A tryptophan at the end of a helix rich in leucine is the most distinctive residue of this site on an ArsR family transcriptional regulator from a Nitrososphaeria archaeon. The binder is a 79-residue miniprotein with two helices. All structures and binding effects described here are computed rather than measured, and may be mistaken.

Target sequence: MEGWAIRRDLVLVALLEGPKTLSELSRVTGLSRSELEATLLSLKVAGLVLEQEARGLIRRKTVYSLTEQGRKEAKEARSRIERIAQEVTQKVEQGDDEGLEELLTAYALFLPLLMHLHLLDVALLQQLGDINDWAPEGEESGDELEDTWI

Starting binder sequence: SEAEEIREEVEAALRLLREIRASRMRPFGIIRRVIIREGRELGYSPARIEHLLSPLAALRRRFLRKHREVRRKVLRRLQ

In silico complex, binder last:
């Protein structure tokens, strides 16, 4: 997938949640400000994004939002991103570690947005549900100790 | 007896919980490794890579917390 196509999809899907500032877009997409400025310019020229001023109490701020055509294309981009998350889930369920690494490497630029949208949560948490349904409802856990990464 | 059956079911559930924990730690490690490697290849600063890792670390903590919760519920069947 071409790098410009990836950045386009990341920005469109991030804006599907609503208008965002450049700083908010950088946090959600993982893209640098220069990458975002170039991408947003291209999207504005294509008629998919609008630049607006939102008035705060003291300061004006620039926000970006989707046009009607931009929303249509953002929904298609969201579907592509959801399919990537489904492929990740399949590799995790299969225990295919090599395939998982290859897939994630091919789509590494999508990882910040996948995490933001909680699209990997199901893949990584779901297997506990079957055992949880067997056990009776109990007290809320108070154990919050963090394990060390190796 | 019913008590022996419950004990056997609890022991089977605890074995399955250990297997699930072990199998899920590998995907977390793989995702972490990819973020670090690809972030470095893209020229990201160490601080930016750490920021990208933060949601993954939070998700891993949620998994481990949930695992402990489920394990505690399973053990209560022996009461």
């Amino acid at each position: 997938m071409e790098g410009w196509a990836i950045r386009r999809d990341l920005v469109l899907v991030a804006l599907l949640e609503g208008p965002k500032t450049l700083s908010e877009l950088s946090r959600v997409t993982g893209l640098s400000r220069s990458e975002l400025e170039a991408t947003l310019l291209s999207l504005k020229v294509a008629g998919l994004v609008l630049e607006q001023e939102a008035r705060g109490l003291i300061r004006r701020k620039t926000v970006y939002s989707l046009t009607e055509q931009g929303r249509k294309e953002a929904k298609e981009a969201r579907s592509r991103i959801e399919r990537i998350a489904q492929e990740v889930t399949q590799k995790v369920e299969q225990g295919d570690d090599e395939g998982l690494e290859e897939l994630l490497t091919a789509y590494a630029l999508f990882l910040p947005l996948l995490m933001h949208l909680h699209l990997l949560d199901v893949a990584l948490l779901q297997q506990l549900g079957d055992i949880n349904d067997w056990a009776p409802e109990g007290e809320e856990s108070g154990d919050e100790l963090e394990d060390t990464w190796i | 007896s019913e008590a022996e059956e419950i004990r056997e079911e609890v022991e089977a559930a605890l074995r399955l919980l250990r297997e699930i924990r072990a199998s899920r730690m590998r995907p977390f490690g793989i995702i972490r490794r990819v973020i670090i490697r690809e972030g470095r290849e893209l020229g990201y600063s160490p601080a930016r890579i750490e920021h990208l890792l933060s949601p993954l670390a939070a998700l891993r903590r949620r998994f481990l917390r949930k695992h402990r919760e489920v394990r505690r519920k399973v053990l209560r069947r022996l009461q």

The tryptophan, W134, adjoins a nonpolar stretch of the target that includes L124, L125, L128 and I131. Both binder helices lie along it, while binder arginines pair with the target's D97, E101 and D121. Each mutation is made in the working design, the best binder so far.

The first design, I30V with L42E, comes out behind in the prediction. In helix 1, valine keeps the isoleucine's contacts with target D97, L100 and E101, while glutamate gives up a marginal contact with target L109. Both reduce nonpolar surface, and either could be responsible.

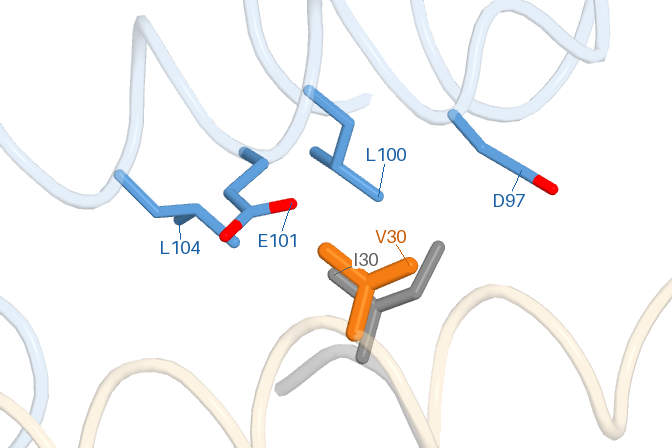
I30V beside target D97, L100, E101 and L104, with the old side chain gray, the new one orange and target residues blue. Each close-up shows one of several predicted models, with close polar atoms joined by dashes; the description keeps to bonds found in a majority of the models.

Combining R62F and R76Q in helix 2 leaves the prediction about level. Phenylalanine trades a salt bridge to target D121 for packing against L128, glutamine loses target G138, and the binder shifts. Neither mutation is kept.

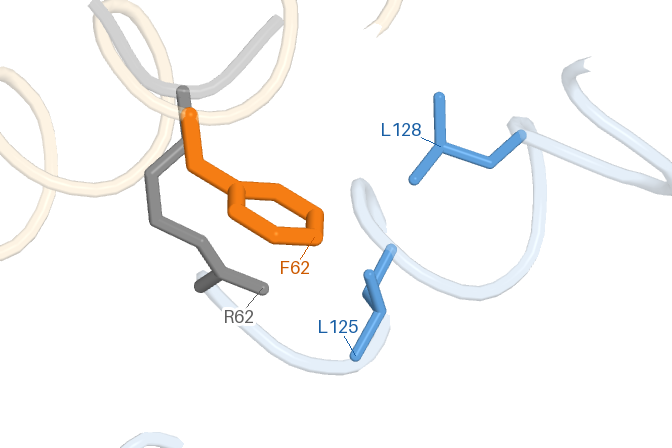
R62F near target L125 and L128, with the old binder laid onto the new pose.

With V34L, L56I and V74H, the modelled interface deteriorates sharply. Leucine adds target E101 to the existing L104 contact, but isoleucine loses target W149, and both position 74 and binder R77 part from W134. Uncovering the tryptophans or crowding at position 34 could explain the drop.

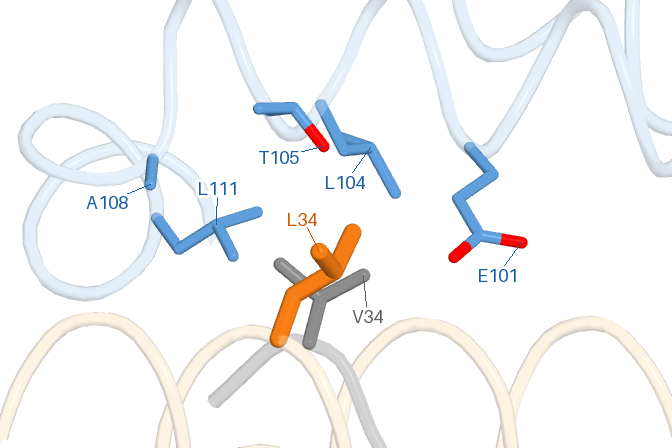
V34L among target E101, L104, T105, A108 and L111.

The set R32Q, R33Y and V34L is strongly disfavored by the calculation. Glutamine loses target W149, tyrosine cannot maintain the salt bridge to target E101, and binder R37 loses its bridge there too. Although V34L appears in both steep declines, it is never tested alone.

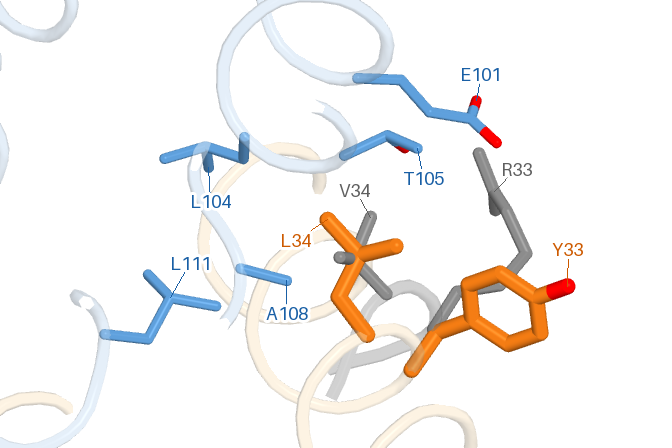
V34L and R33Y with target E101, L104, T105, A108 and L111.

E69Y, in helix 2, is expected to make little difference. The glutamate only grazes target E140, whereas tyrosine hydrogen-bonds to E137. Binder R68 meanwhile loses its bond to the backbone of target D143, perhaps cancelling the gain.

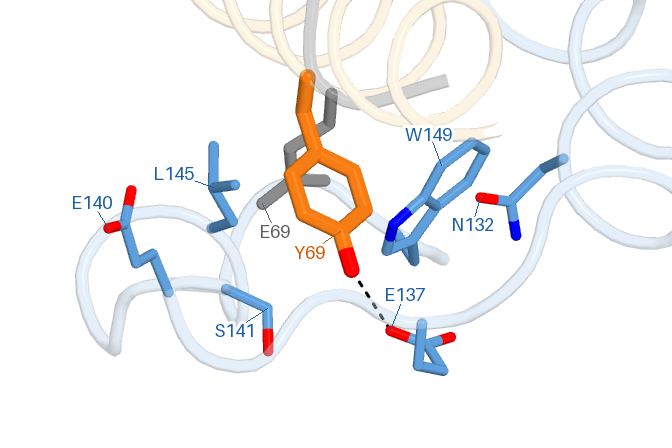
E69Y with target residues including N132, E137 and E140.

A design carrying V10F, I30T and R48E is inferior by the score. Threonine gains a hydrogen bond to target D97, but glutamate loses the arginine's bond to the target's G30 backbone, phenylalanine finds no stable partner, and the pose moves. The starting sequence remains the working design.

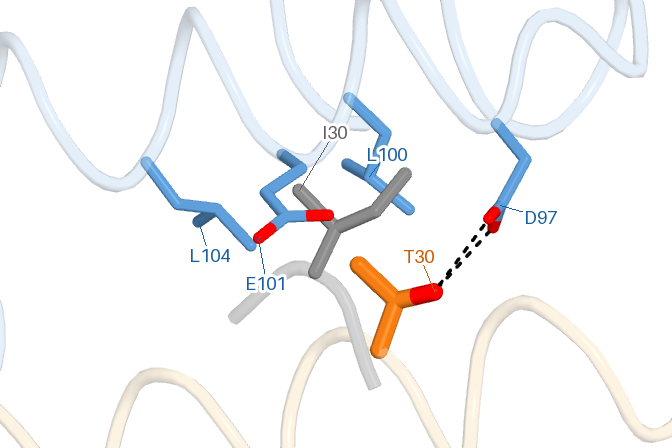
I30T beside target D97, L100, E101 and L104.

S23A together with H51F comes out ahead in the prediction. Alanine drops a faint contact with target Q127, while phenylalanine in helix 2 rests against target R27, which histidine hardly reaches. Aromatic rings stack well on arginine and alanine stabilizes helices, so either may contribute. Both enter the working design.

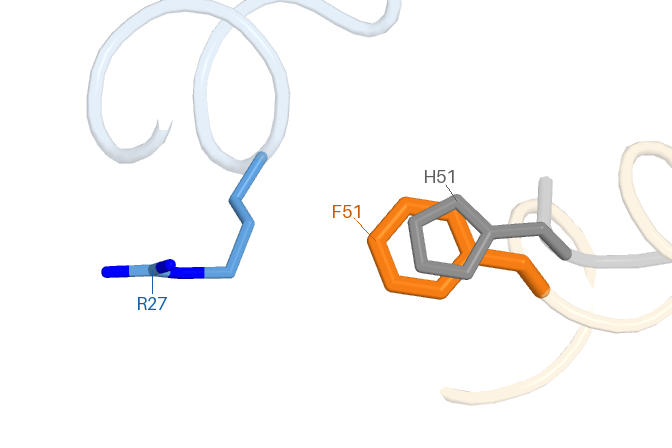
H51F next to target R27.

The single mutation L59E is expected to hurt badly. This helix 2 leucine lies against target D121 and L125; glutamate instead touches M115 and brings its negative charge close to D121. Repulsion and lost nonpolar packing are the likely causes, and leucine stays.

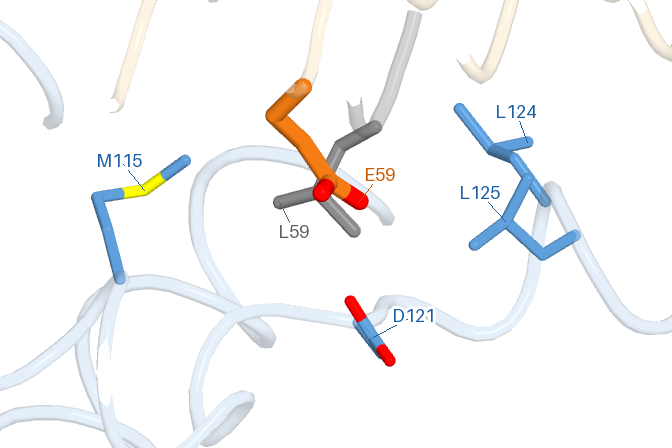
L59E among target M115, D121, L124 and L125.

The calculation is indifferent to R33K. Lysine preserves the salt bridge from helix 1 to target E101, suggesting that either positive side chain serves here. Arginine is retained.

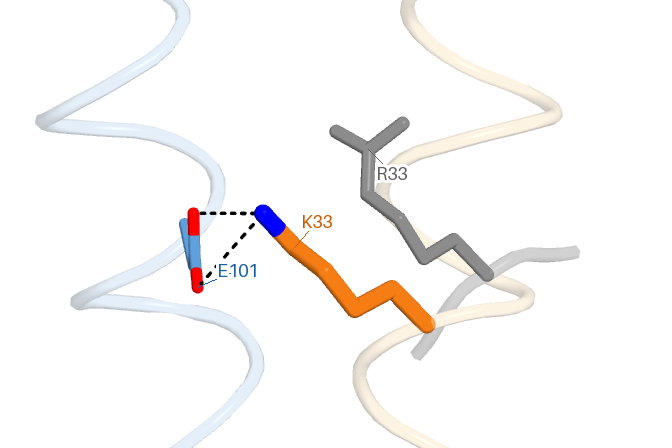
R33K beside target E101.

L17F, I31P and R71L together fall far behind in the prediction. No reliable placement of the binder emerges, so the new contacts cannot be read. Beforehand, L17 meets target I131, I31 meets target L104 and L124, and R71 has no lasting partner. Proline, which interrupts helical hydrogen bonding, is a plausible but unproven culprit.

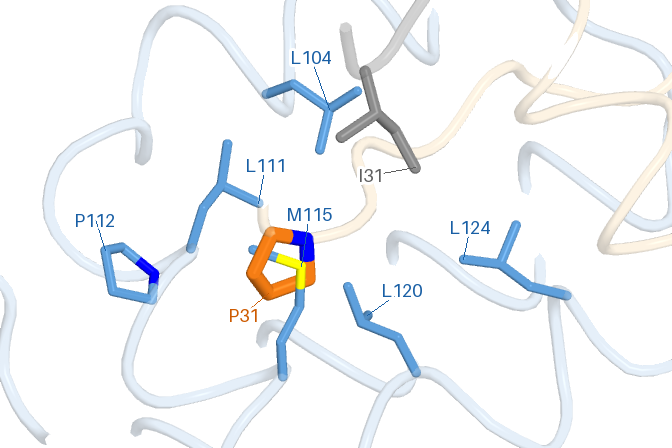
I31P laid onto the earlier design's pose, near target residues including L104, M115 and L124.

When F51Y is paired with K73P, the modelled interface deteriorates. Tyrosine still lies against target R27, but proline loses the lysine's contact with target A135, and the binder changes position. Distortion of helix 2 may be involved, and neither mutation is adopted.

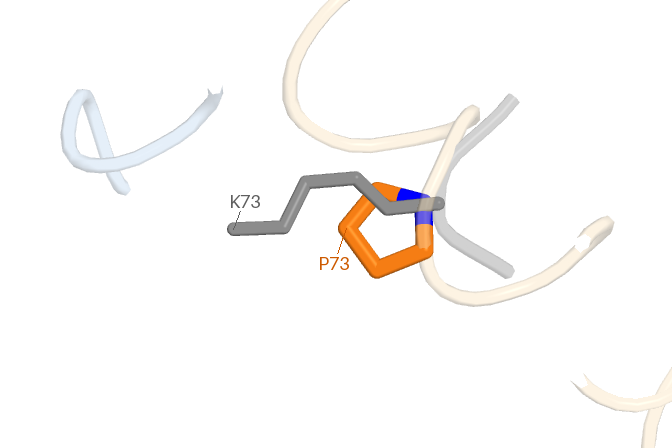
K73P with the old binder laid onto the new pose and no target residue near enough to draw.

P55Q is favored by the calculation and joins the working design. Both side chains contact target M115, so the local contacts do not explain the gain. Removing a proline may let helix 2 settle differently: elsewhere, binder A13 and I20 gain target W134 and Q127, respectively, while binder I31 loses L104 and L124.

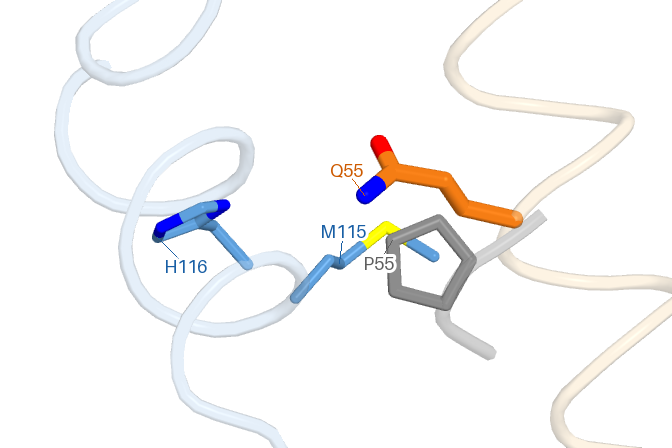
P55Q beside target M115 and H116.

On its own, R48Y roughly ties with the working design by the score. Arginine, early in helix 2, hydrogen-bonds to target S26 and G30. Tyrosine bonds to the backbone of target R27 and G30 and packs against both, as well as P112. The exchange appears even and is not taken up.

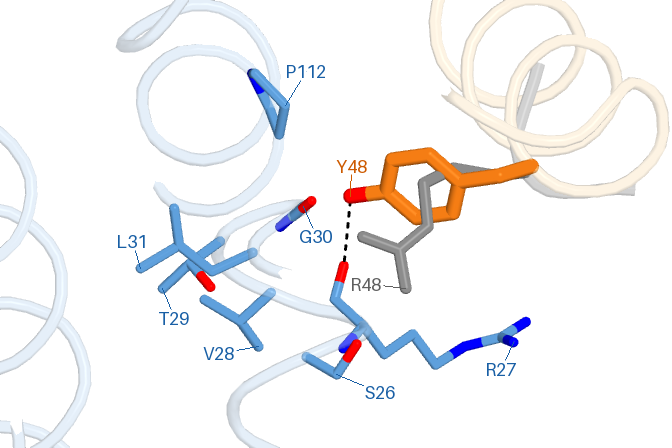
R48Y with target S26 through L31 and P112.

The modelled interface holds steady with A13L. Alanine in helix 1 already touches target W134, and the larger leucine keeps that partner without finding another. The working design is unchanged.

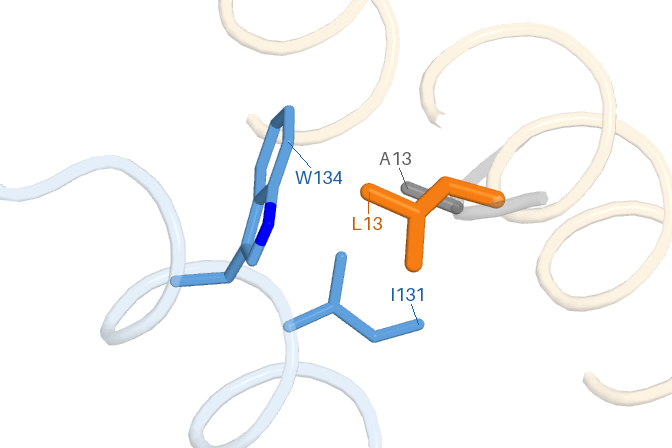
A13L near target I131 and W134.

L16R comes out neither ahead nor behind in the prediction. Arginine packs against target I131 from helix 1 just as leucine does, presumably through the nonpolar stem of its side chain. Leucine is kept.

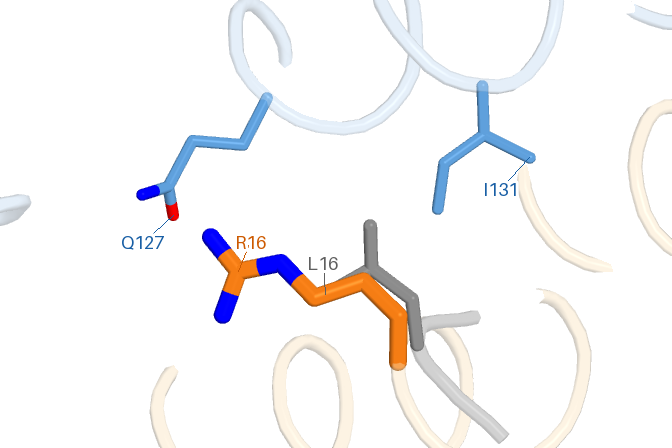
L16R beside target Q127 and I131.

A57K with E69M is expected neither to help nor to hurt. Position 57 has no regular target contact in either form, and methionine removes a negative charge near target E140 without gaining a partner. That repulsion seems to matter little, and the pair is left out.

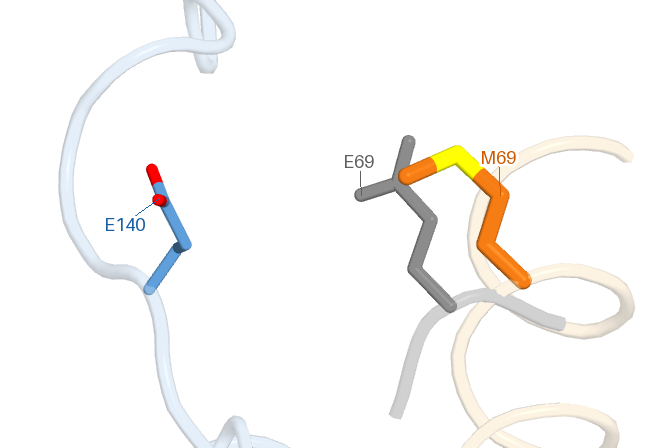
E69M near target E140.

The calculation disfavors the combination of A13P, R48I and V70I. Proline loses target W134, and isoleucine at 48 still touches target G30 but cannot supply the arginine's hydrogen bonds. Position 70 keeps target I131 while exchanging N132 for L128. A disturbed helix 1 and the missing bonds are both reasonable explanations.

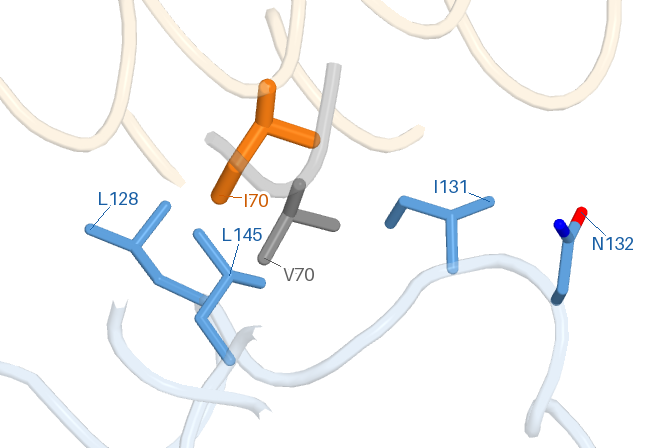
V70I among target L128, I131, N132 and L145.

Reversing a charge in helix 1 with E9K leaves the prediction much the same. Both side chains lean on target W134, which suggests a contact that depends little on charge. Glutamate remains.

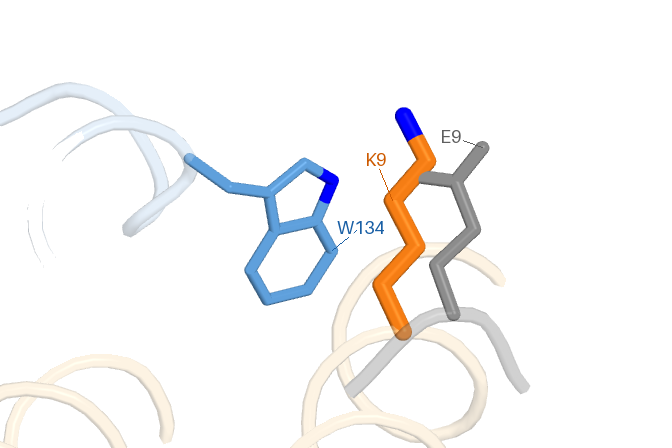
E9K next to target W134.

A design uniting A13L, P27A and R48Y is superior by the score, and all three mutations are kept. Leucine stays on target W134, and tyrosine again engages target R27, G30 and P112. Alanine gives up the proline's packing against target V92 and L100, only brushing L100 and L124. Since A13L and R48Y are each neutral alone, relief of strain in helix 1 is an appealing inference, but P27A is not isolated and the mutations may act jointly.

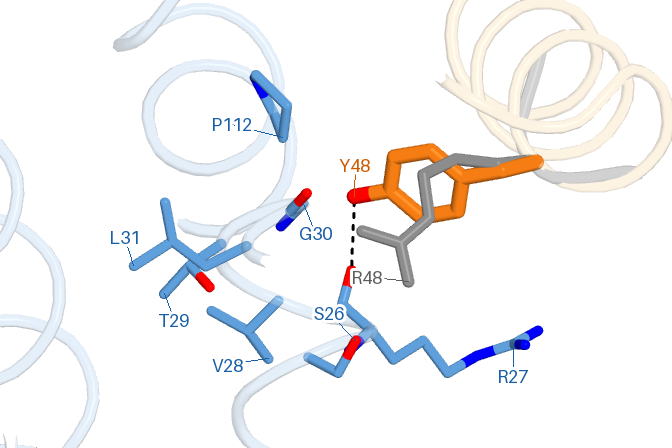
R48Y in the triple mutant, with target S26 through L31 and P112.

This last design is the best overall and comes out far ahead of the start in the prediction, with a confidently modelled interface. It carries A13L, S23A, P27A, R48Y, H51F and P55Q.

Final binder sequence: SEAEEIREEVEALLRLLREIRAARMRAFGIIRRVIIREGRELGYSPAYIEFLLSQLAALRRRFLRKHREVRRKVLRRLQ

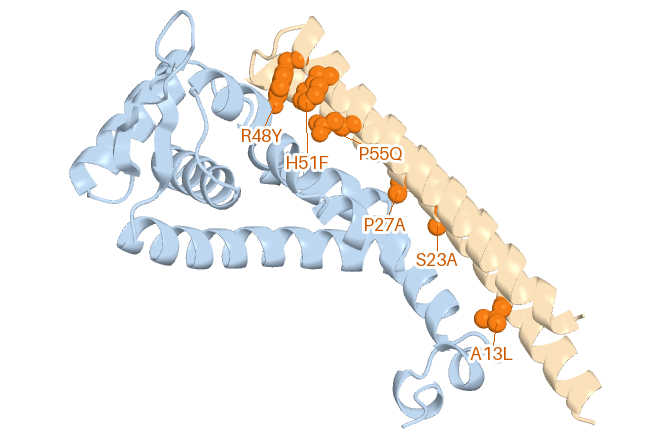
The final complex, with the target pale blue, the binder pale orange and side chains that differ from the start as orange spheres.

Against this target, the predictions favor a long nonpolar face. Binder positions 13, 16, 17 and 70 cover target W134 and I131; F28, L59 and F63 cover target L124, L125 and L128; and I31 and V34 meet target L104. Leucine at 59 has the most direct support, whereas 13 accepts alanine or leucine, and 9 and 16 tolerate long charged side chains. Positive residues at 26, 33 and 37 complement target D97 and E101, with lysine as acceptable as arginine at 33. Near target R27 and G30, the favored designs place phenylalanine at 51 and a hydrogen-bond donor, arginine or tyrosine, at 48.

The predictions argue against a negative charge at 59, beside target D121. Less firmly, because the mutations come in groups, they discourage shrinking I30, enlarging V34 or withdrawing from target W134. They also favor helices free of proline: every design that adds one falls behind, and both that remove one come out ahead, although only P55Q shows this in isolation.